The antibody Fv covered a surface of the YCII-related domain-containing protein where helices, a proline-rich loop and short stretches of strand came together, mixing small hydrophobic patches with charged side chains. All structures and binding outcomes here were predicted, and none was measured.

Target: MRFDQHTVVLLGRPDDPPELPLDAADRIQQAHLAHQAGLVEQGAVLAAGPFLDGDDPRFTGFAVLSVDPQMARELYANDPAVSAGQLVARVLSWQVPEGVLRFAEVPVPTAMLETASGD

Starting Fv: VH: EVQLVESGGGLVKPGGSLRLSCAASGFNISDYNMHWVRQTPEKRLEWVATILPVLDVTYFPDSVKGRFTISRDNAKNSLYLQMNSLRAEDTAVYYCARDGISKETGQKVPFLVWGQGTTVTVSS VL: DIVMTQTPLSLSVTPGQPASISCKSSQRLEYLDELDRLNWYLQKPGQSPQLLIYYASNRFSGVPDRFSGSGSGTDFTLKISRVEAEDVGVYYCMQHKKLPYTFGGGTKVEIK

Predicted starting complex, target first:
Amino acid sequence: MRFDQHTVVLLGRPDDPPELPLDAADRIQQAHLAHQAGLVEQGAVLAAGPFLDGDDPRFTGFAVLSVDPQMARELYANDPAVSAGQLVARVLSWQVPEGVLRFAEVPVPTAMLETASGD
Amino acid sequence: EVQLVESGGGLVKPGGSLRLSCAASGFNISDYNMHWVRQTPEKRLEWVATILPVLDVTYFPDSVKGRFTISRDNAKNSLYLQMNSLRAEDTAVYYCARDGISKETGQKVPFLVWGQGTTVTVSS
Amino acid sequence: DIVMTQTPLSLSVTPGQPASISCKSSQRLEYLDELDRLNWYLQKPGQSPQLLIYYASNRFSGVPDRFSGSGSGTDFTLKISRVEAEDVGVYYCMQHKKLPYTFGGGTKVEIK
């Protein structure tokens, strides 16, 4: 049997993150979303999204990447939320049977990012 | 070559104010997390302030929050610490420090580069 | 605040002999990424601190290979395999998992 190997990123909230002024928290969230959208546009992120229920608040989101684990670590180390101590990224290698997963190229809408930063 | 040079230390009375400066060379100060770290007369090292490139977000420990502010002037490539309402326990050597980047992960490495320090004495 | 406890407070070492410094934190220093946010610094007499080891075990560029860091979670160790005269000074561990960043109390290393 042949296998595909994917890089995956688990995003989590650190314990007791540094307190941000209210306006800085909103702007960092917007910068984080813009960084993620940029990675999708570059083709580095194949799929990404938050966990909806927050069943474990240490795990806030998940992404599948087209790059190797080292590049993924570098890309997420530059995430504004990671830089501000608001998010932590764990990079993993994931193996699945060949052809089980297919990814469509779907850009993140700009309007969605603007709405998120405004609310 | 990367350098940080602090200045502005001196003797000040309790309740007074003092402004420390840190001149950076060999890199653009706007690209890095910048910090102030102080060393007490007892040789304890204490983190004092941080400013991030992202939105110039700032962080302080409770011991100085509300009394100290950190800022930078990108045109002068300089970092500042404004210290108000000074107390005897603020007596220390104040260091300017810059982060580095981990070769292994791309994560920040706090306090990779240090200046020489400038001495602040708060005394009646 | 995360409390960092260093032992011993001082070491007197014959040149060429090993030295070992312990640093214990009151909380684990890693997040889900398994990176231990523990650095070691040396302050030589009359100098500012300088980085030796970052993320528990990575030697900073130019640091001799006689320095090694190990440990994880809450227990960390700095070892000097053969102490030299230039290694004299005060060694500090520092955690950067949570603000406020906190240092150990320091370990003074002297030549006997």
């Amino acid at each position: 049997m042949r296998f595909d190997q994917h890089t995956v990123v688990l995003l989590g909230r650190p314990d007791d993150p540094p307190e941000l002024p209210l306006d800085a928290a909103d702007r960092i969230q917007q910068a984080h979303l813009a960084h993620q959208a940029g990675l999708v546009e570059q083709g580095a992120v194949l799929a990404a999204g938050p966990f909806l229920d927050g069943d474990d608040p240490r795990f806030t989101g998940f992404a599948v990447l087209s790059v190797d684990p080292q590049m993924a670590r570098e890309l997420y180390a530059n995430d504004p939320a990671v830089s501000a101590g608001q998010l932590v990224a764990r990079v993993l290698s994931w193996q699945v049977p060949e052809g089980v997963l297919r990814f469509a190229e779907v850009p993140v809408p700009t309007a969605m990012l603007e709405t998120a930063s405004g609310d | 070559e990367v350098q940080l040079v602090e200045s502005g230390g001196g003797l000040v009375k309790p309740g007074g104010s003092l402004r420390l400066s840190c001149a950076a060379s060999g890199f653009n100060i706007s690209d890095y997390n910048m910090h102030w770290v102080r060393q007490t007369p007892e040789k304890r090292l204490e983190w004092v302030a941080t400013i991030l490139p992202v939105l110039d977000v700032t962080y302080f420990p409770d011991s100085v929050k509300g009394r100290f502010t950190i800022s930078r002037d990108n045109a002068k490539n300089s970092l500042y610490l404004q210290m108000n309402s000074l107390r005897a326990e603020d007596t220390a050597v104040y260091y300017c420090a810059r982060d580095g980047i981990s070769k292994e992960t791309g994560q920040k490495v706090p306090f990779l580069v240090w200046g020489q320090g400038t001495t602040v004495t708060v005394s009646s | 605040d995360i409390v960092m406890t260093q032992t011993p407070l001082s070491l007197s070492v014959t040149p060429g002999q090993p030295a070992s410094i312990s640093c214990k934190s009151s909380q684990r220093l890693e997040y889900l990424d398994e990176l231990d946010r523990l650095n070691w610094y040396l302050q030589k007499p009359g100098q500012s601190p300088q980085l030796l080891i970052y993320y528990a075990s990575n030697r900073f560029s130019g640091v001799p290979d006689r320095f090694s860091g190990s440990g994880s979670g809450t227990d960390f160790t700095l070892k000097i395999s053969r102490v030299e005269a230039e290694d004299v000074g005060v060694y500090y561990c520092m955690q950067h998992k949570k603000l406020p960043y906190t240092f150990g109390g320091g370990t003074k290393v002297e030549i006997k």

Numbering is sequential along each chain and follows no antibody scheme. Antibody residues are marked heavy or light, and the rest are the target's. Each trial was built on and compared with the reference, the best design up to that point.

## Trial 1: heavy p.Lys108Arg

Heavy Lys108, in CDR-H3, only grazed Ala77, Asn78 and Ser83. Relative to the reference, p.Lys108Arg greatly weakened the predicted association and was dropped. The variant could not be placed reliably on the target, so no contacts explained the cost of this charge-preserving swap.

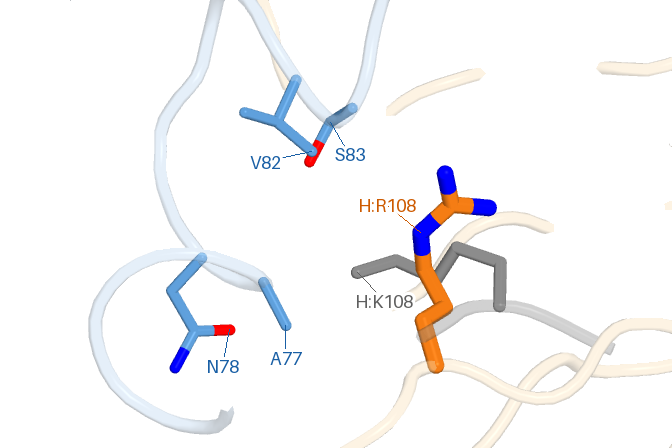
Heavy p.Lys108Arg near Ala77, Asn78 and Ser83, with the old side chain gray, the new one orange and target residues blue. Each close-up shows one of several predicted models, with close polar atoms joined by dashes; the text follows the consensus of the predictions, so the two can differ.

## Trial 2: heavy p.Val57Ile

Heavy Val57, in CDR-H2, scarcely reached Leu20 and Ile28. The change gave a better predicted binder and became the reference. Isoleucine packed against Pro21, its extra carbon probably closing a small gap. Nearby, heavy Leu55 gained Ala24, while heavy Tyr59 left Leu20 and moved its hydrogen bond from the backbone of Ala84 to that of Glu19.

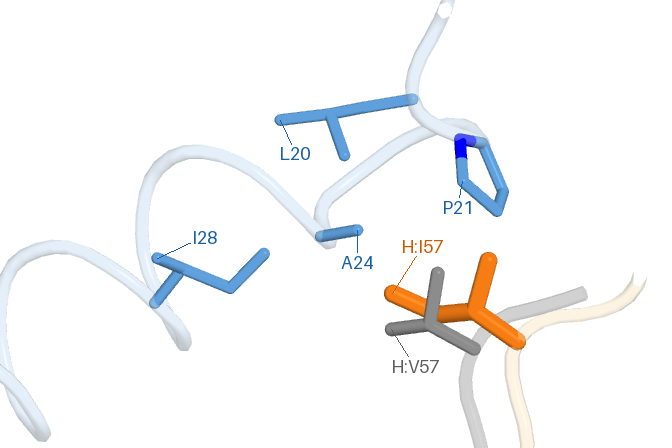
Heavy p.Val57Ile with Leu20, Pro21, Ala24 and Ile28.

## Trial 3: light p.Glu34Gly

Light Glu34, in CDR-L1, lay against Arg90 and formed a salt bridge with it. The computed consequence of glycine was a large loss in complex formation, and the reference stood. No dependable binding arrangement emerged, plausibly because glycine removed the charge pairing and loosened the loop.

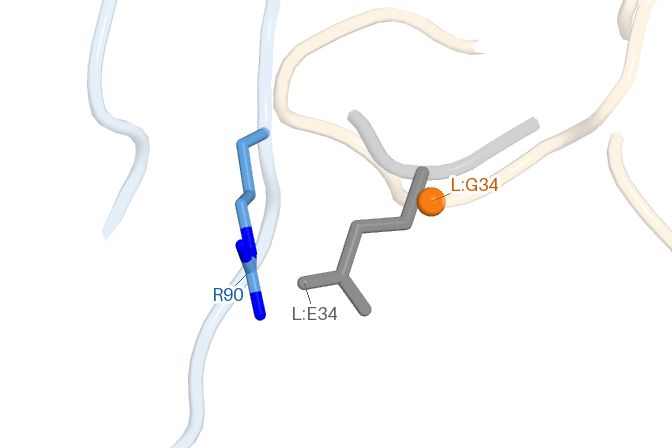
Light p.Glu34Gly beside Arg90, with the variant laid onto the reference pose.

## Trial 4: light p.Glu34Tyr

Here tyrosine replaced the same partner of Arg90. The modelled association was much weaker than the reference's, so glutamate stayed. Again the complex was uncertain, but the results with both a tiny and a bulky residue suggested that the missing carboxylate mattered.

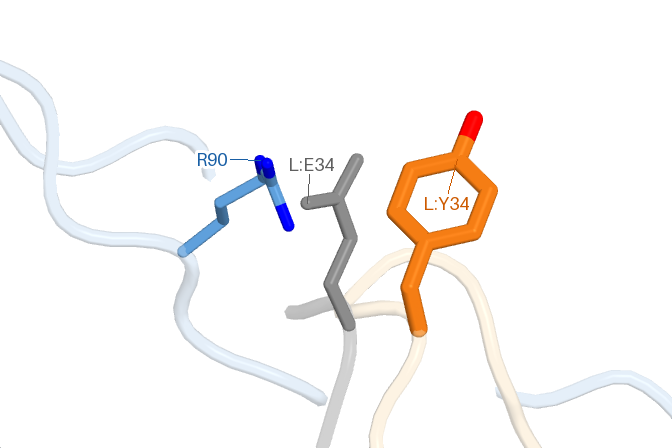
Light p.Glu34Tyr beside Arg90.

## Trial 5: heavy p.Gln107Leu

Heavy Gln107 had only brushed Ala77. Leucine made a far better predicted binder and was carried forward. It packed against Arg73, taking over from heavy Thr105, whose backbone now hydrogen-bonded to that arginine. Heavy Ile101 gained Glu74 and heavy Val54 gained Pro80, although light Leu32 lost its packing with Arg90 and light Lys98 a salt bridge to Asp15. An arginine's aliphatic stem offers nonpolar surface, which likely suited leucine better than glutamine.

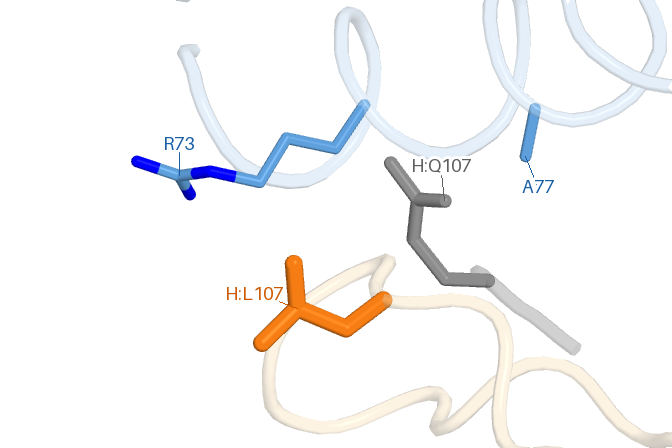
Heavy p.Gln107Leu with Arg73 and Ala77.

## Trial 6: light p.Asp33Tyr

Light Asp33 rested against Val88 and Arg90. Tyrosine brought a large loss in predicted binding and was not kept. The ring found no lasting contact. Heavy Asn33 gained a hydrogen bond to Ser83, but heavy Val54 left Pro80 and heavy Lys108 left Ala77, suggesting that the added bulk had shifted the whole Fv.

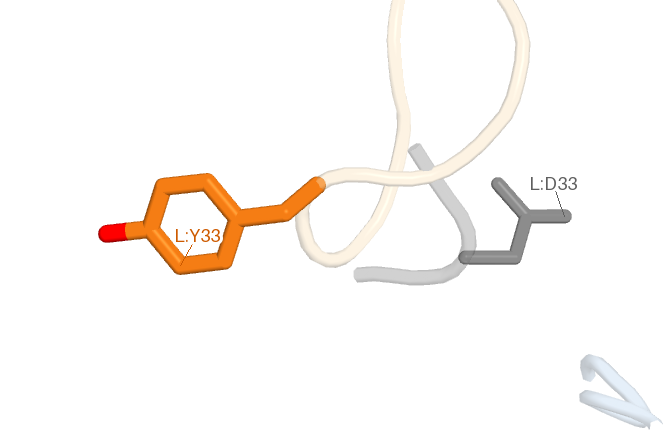
Light p.Asp33Tyr, with the reference laid onto the new pose and no target residue close enough to draw.

## Trial 7: heavy p.Val54Leu

Heavy Val54 sat against Pro80. Lengthening it to leucine weakened the computed association, and valine was retained. Leucine still met Pro80, but its neighbours rearranged: heavy Leu52 gained Ser83, heavy Leu55 traded Ala24 for Ile28, and the heavy Tyr59 hydrogen bond returned from Glu19 to Ala84. The longer side chain may have seated CDR-H2 less comfortably.

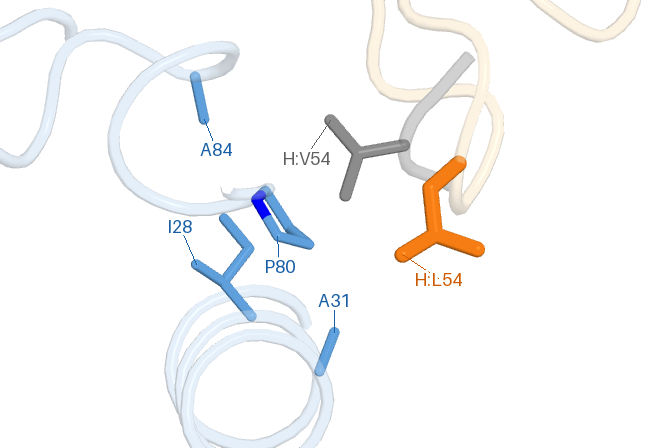
Heavy p.Val54Leu among Ile28, Ala31, Pro80 and Ala84.

## Trial 8: heavy p.Pro53Ala + p.Lys108Arg

Heavy Pro53 had no persistent target contact, while heavy Lys108 by now packed against Ala77 and hydrogen-bonded to its backbone and to Ser83. The pair gave a better predicted binder and became the reference. Alanine stayed off the target and arginine kept only the Ala77 backbone bond, while heavy Val54 gained packing with Ile28 and light Lys98 with Asp16. Arginine alone had fared badly in the first trial, so its effect seemed to depend on context. Neither change could be credited separately.

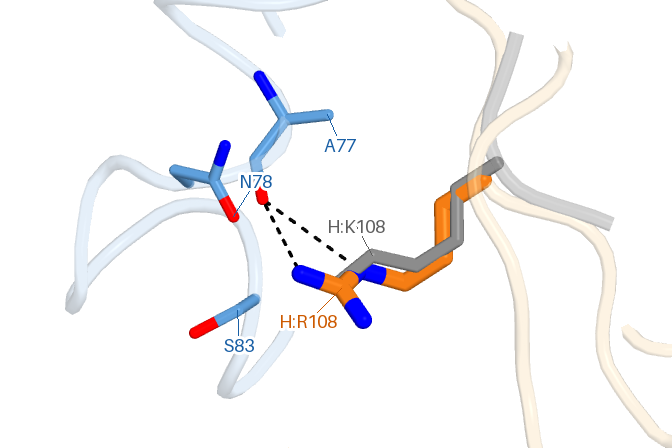
Heavy p.Lys108Arg with Ala77, Asn78 and Ser83.

## Trial 9: heavy p.Ile101Leu + p.Glu104Ala

Heavy Ile101 lay across Glu74 and Ala77, and heavy Glu104 just reached Gln70. Together the changes made no appreciable difference to modelled complex formation, and the reference stood. Leucine kept Glu74 alone, alanine still skimmed Gln70, and light Lys98 lost its packing with Asp16. A similar aliphatic residue apparently sufficed, and the glutamate seemed dispensable.

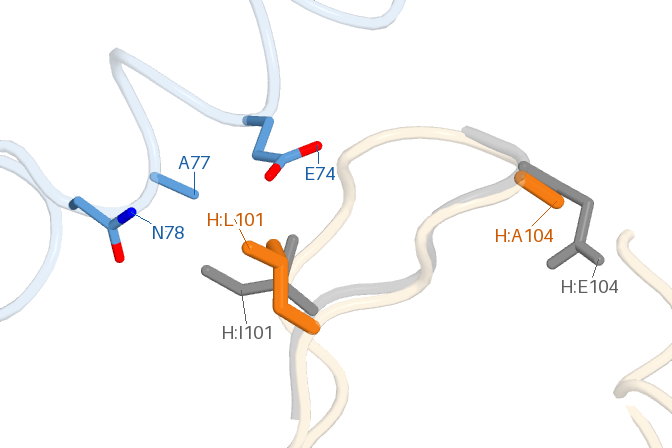
Heavy p.Ile101Leu + p.Glu104Ala with Glu74, Ala77 and Asn78.

## Trial 10: heavy p.Ile101Tyr + p.Glu104His

The same two positions, one against Glu74 and Ala77 and the other near Gln70, now took aromatic rings. This weakened the predicted association and was set aside. Tyrosine only grazed Ala77 and Asn78, histidine hardly met Gln70, and heavy Lys103 lost its salt bridge to Glu74. Tyrosine may have fitted poorly against the helix, though histidine could have contributed.

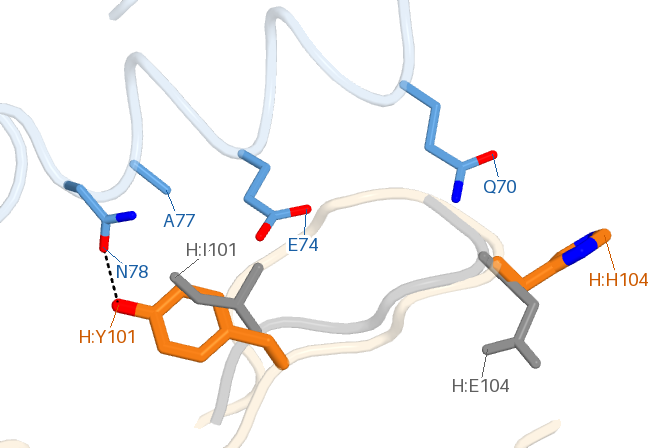
Heavy p.Ile101Tyr + p.Glu104His with Gln70, Glu74, Ala77 and Asn78.

## Trial 11: light p.Leu32Asp + p.Lys98Arg

Light Leu32 nestled among Gly12, Arg58, Phe59 and Val88, its backbone hydrogen-bonded to Arg90. Light Lys98 packed and formed a salt bridge with Asp16. The result was a far worse predicted binder, which was discarded. No reliable complex was obtained. Putting a charge into a largely nonpolar pocket was the likelier cause, but the changes were not tested apart.

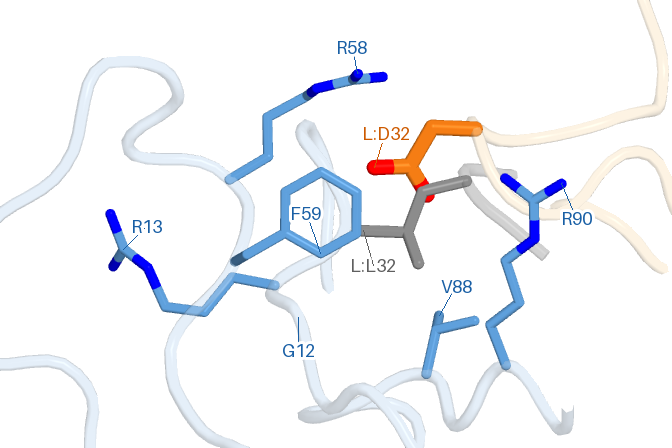
Light p.Leu32Asp laid onto the reference pose, among Gly12, Arg58, Phe59, Val88 and Arg90.

## Trial 12: light p.Asp33Tyr

This change was now made on the newer reference, where light Asp33 still touched Val88 and Arg90. It caused a large loss in computed binding and was not adopted. Tyrosine met Phe59 this time, but Arg90 lost both light Glu34 and its bond to the light Leu32 backbone. New heavy-chain contacts at Ser83 and Ala84 apparently could not compensate.

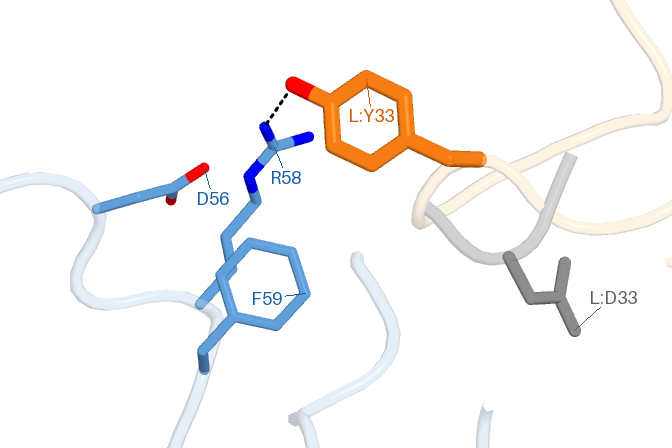
Light p.Asp33Tyr near Asp56, Arg58 and Phe59, with the reference laid onto the new pose.

## Trial 13: heavy p.Gly106Asn

Heavy Gly106 shared a backbone-to-backbone hydrogen bond with Glu74. Asparagine sharply weakened the modelled association, so glycine stayed. The new side chain touched Gln70, Arg73 and Glu74 and bonded to the Gln70 backbone. However, heavy Ile101 lost Glu74 and Ala77, and the heavy Lys103 backbone lost its bond to Gln70. Glycine probably allowed a close approach or a turn that asparagine could not match.

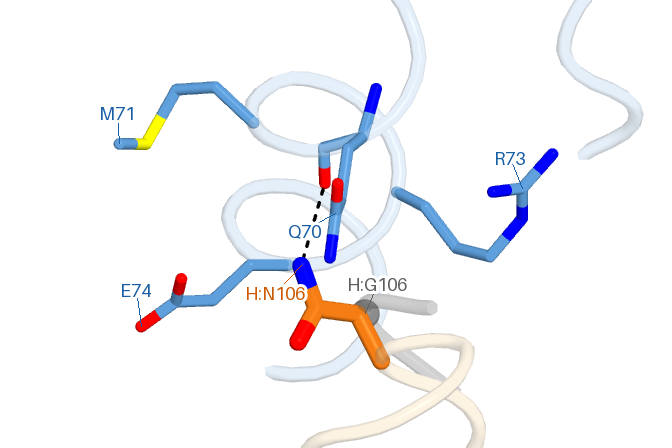
Heavy p.Gly106Asn with Gln70, Met71, Arg73 and Glu74.

## Trial 14: light p.Asp33Tyr + p.Glu34Met

Both acids lay against Arg90, with light Asp33 also touching Val88 and light Glu34 supplying the salt bridge. Replacing them made a far worse predicted binder, and neither change was kept. Both new residues packed against Arg90, but neither could pair with its charge, and light Leu32 lost Val88. Packing seemed a poor substitute for the acids, even with added contacts elsewhere at Arg13 and Ser83.

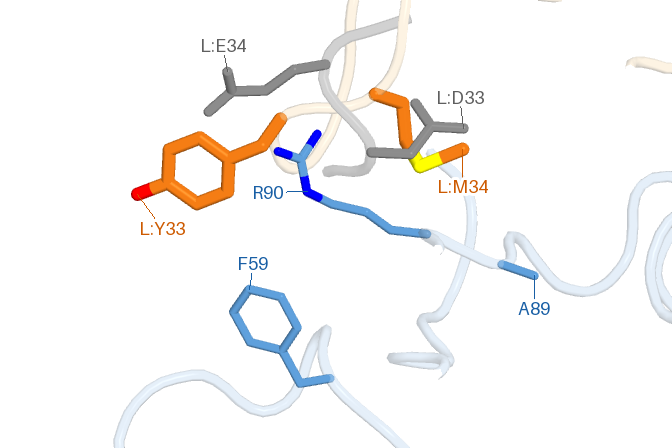
Light p.Asp33Tyr + p.Glu34Met near Phe59, Ala89 and Arg90, with the reference laid onto the new pose.

## Trial 15: heavy p.Thr105Pro

Heavy Thr105 made only glancing contact with Gln70 and Arg73 in this reference. Proline produced a large loss in predicted complex formation and was rejected. Its own contacts were just as slight, but Glu74 lost heavy Ile101 and the heavy Lys103 salt bridge, and heavy Leu107 left Arg73. Proline restricts the backbone and lacks an amide hydrogen, so it likely reshaped CDR-H3.

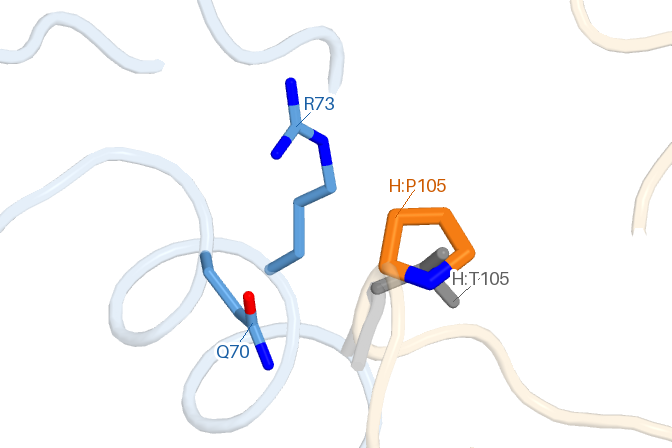
Heavy p.Thr105Pro beside Gln70 and Arg73.

## The final design and the target's preferences

The best design was that of trial 8, carrying heavy p.Pro53Ala + p.Val57Ile + p.Gln107Leu + p.Lys108Arg with an unchanged light chain. It was predicted to bind far better than the start.

Final Fv: VH: EVQLVESGGGLVKPGGSLRLSCAASGFNISDYNMHWVRQTPEKRLEWVATILAVLDITYFPDSVKGRFTISRDNAKNSLYLQMNSLRAEDTAVYYCARDGISKETGLRVPFLVWGQGTTVTVSS VL: DIVMTQTPLSLSVTPGQPASISCKSSQRLEYLDELDRLNWYLQKPGQSPQLLIYYASNRFSGVPDRFSGSGSGTDFTLKISRVEAEDVGVYYCMQHKKLPYTFGGGTKVEIK

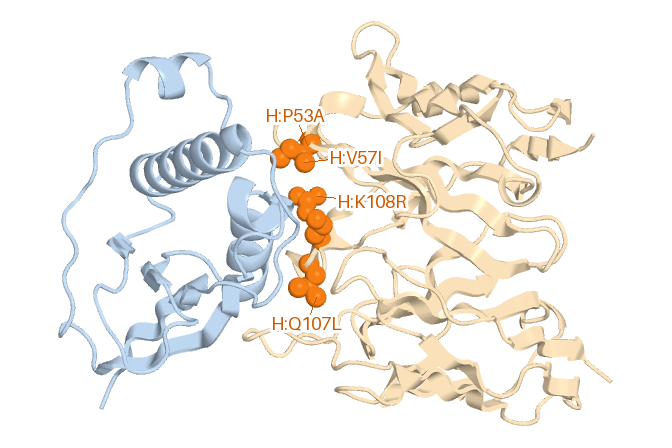
The whole final complex, with the target pale blue, the Fv pale orange and side chains that differ from the start as orange spheres.

On the heavy chain, the predictions favored aliphatic side chains of well-matched size: leucine at 107 against Arg73, isoleucine at 57 against Pro21, valine rather than leucine at 54 against Pro80, and isoleucine or leucine at 101 against Glu74. Heavy Ala53 and heavy Arg108 were favored as a pair. The models also preferred a CDR-H3 that kept heavy Gly106 and the heavy Lys103 salt bridge to Glu74, with no proline at heavy 105 and no pair of rings at heavy 101 and 104.

On the light chain, they favored keeping leucine at 32 in its pocket, the compact aspartate at 33, glutamate at 34 paired with Arg90, and lysine at 98 opposite Asp16, although 32 and 98 were only varied together. The changes to avoid were those that stripped acids from around Arg90 or added contacts at one residue while displacing its neighbours.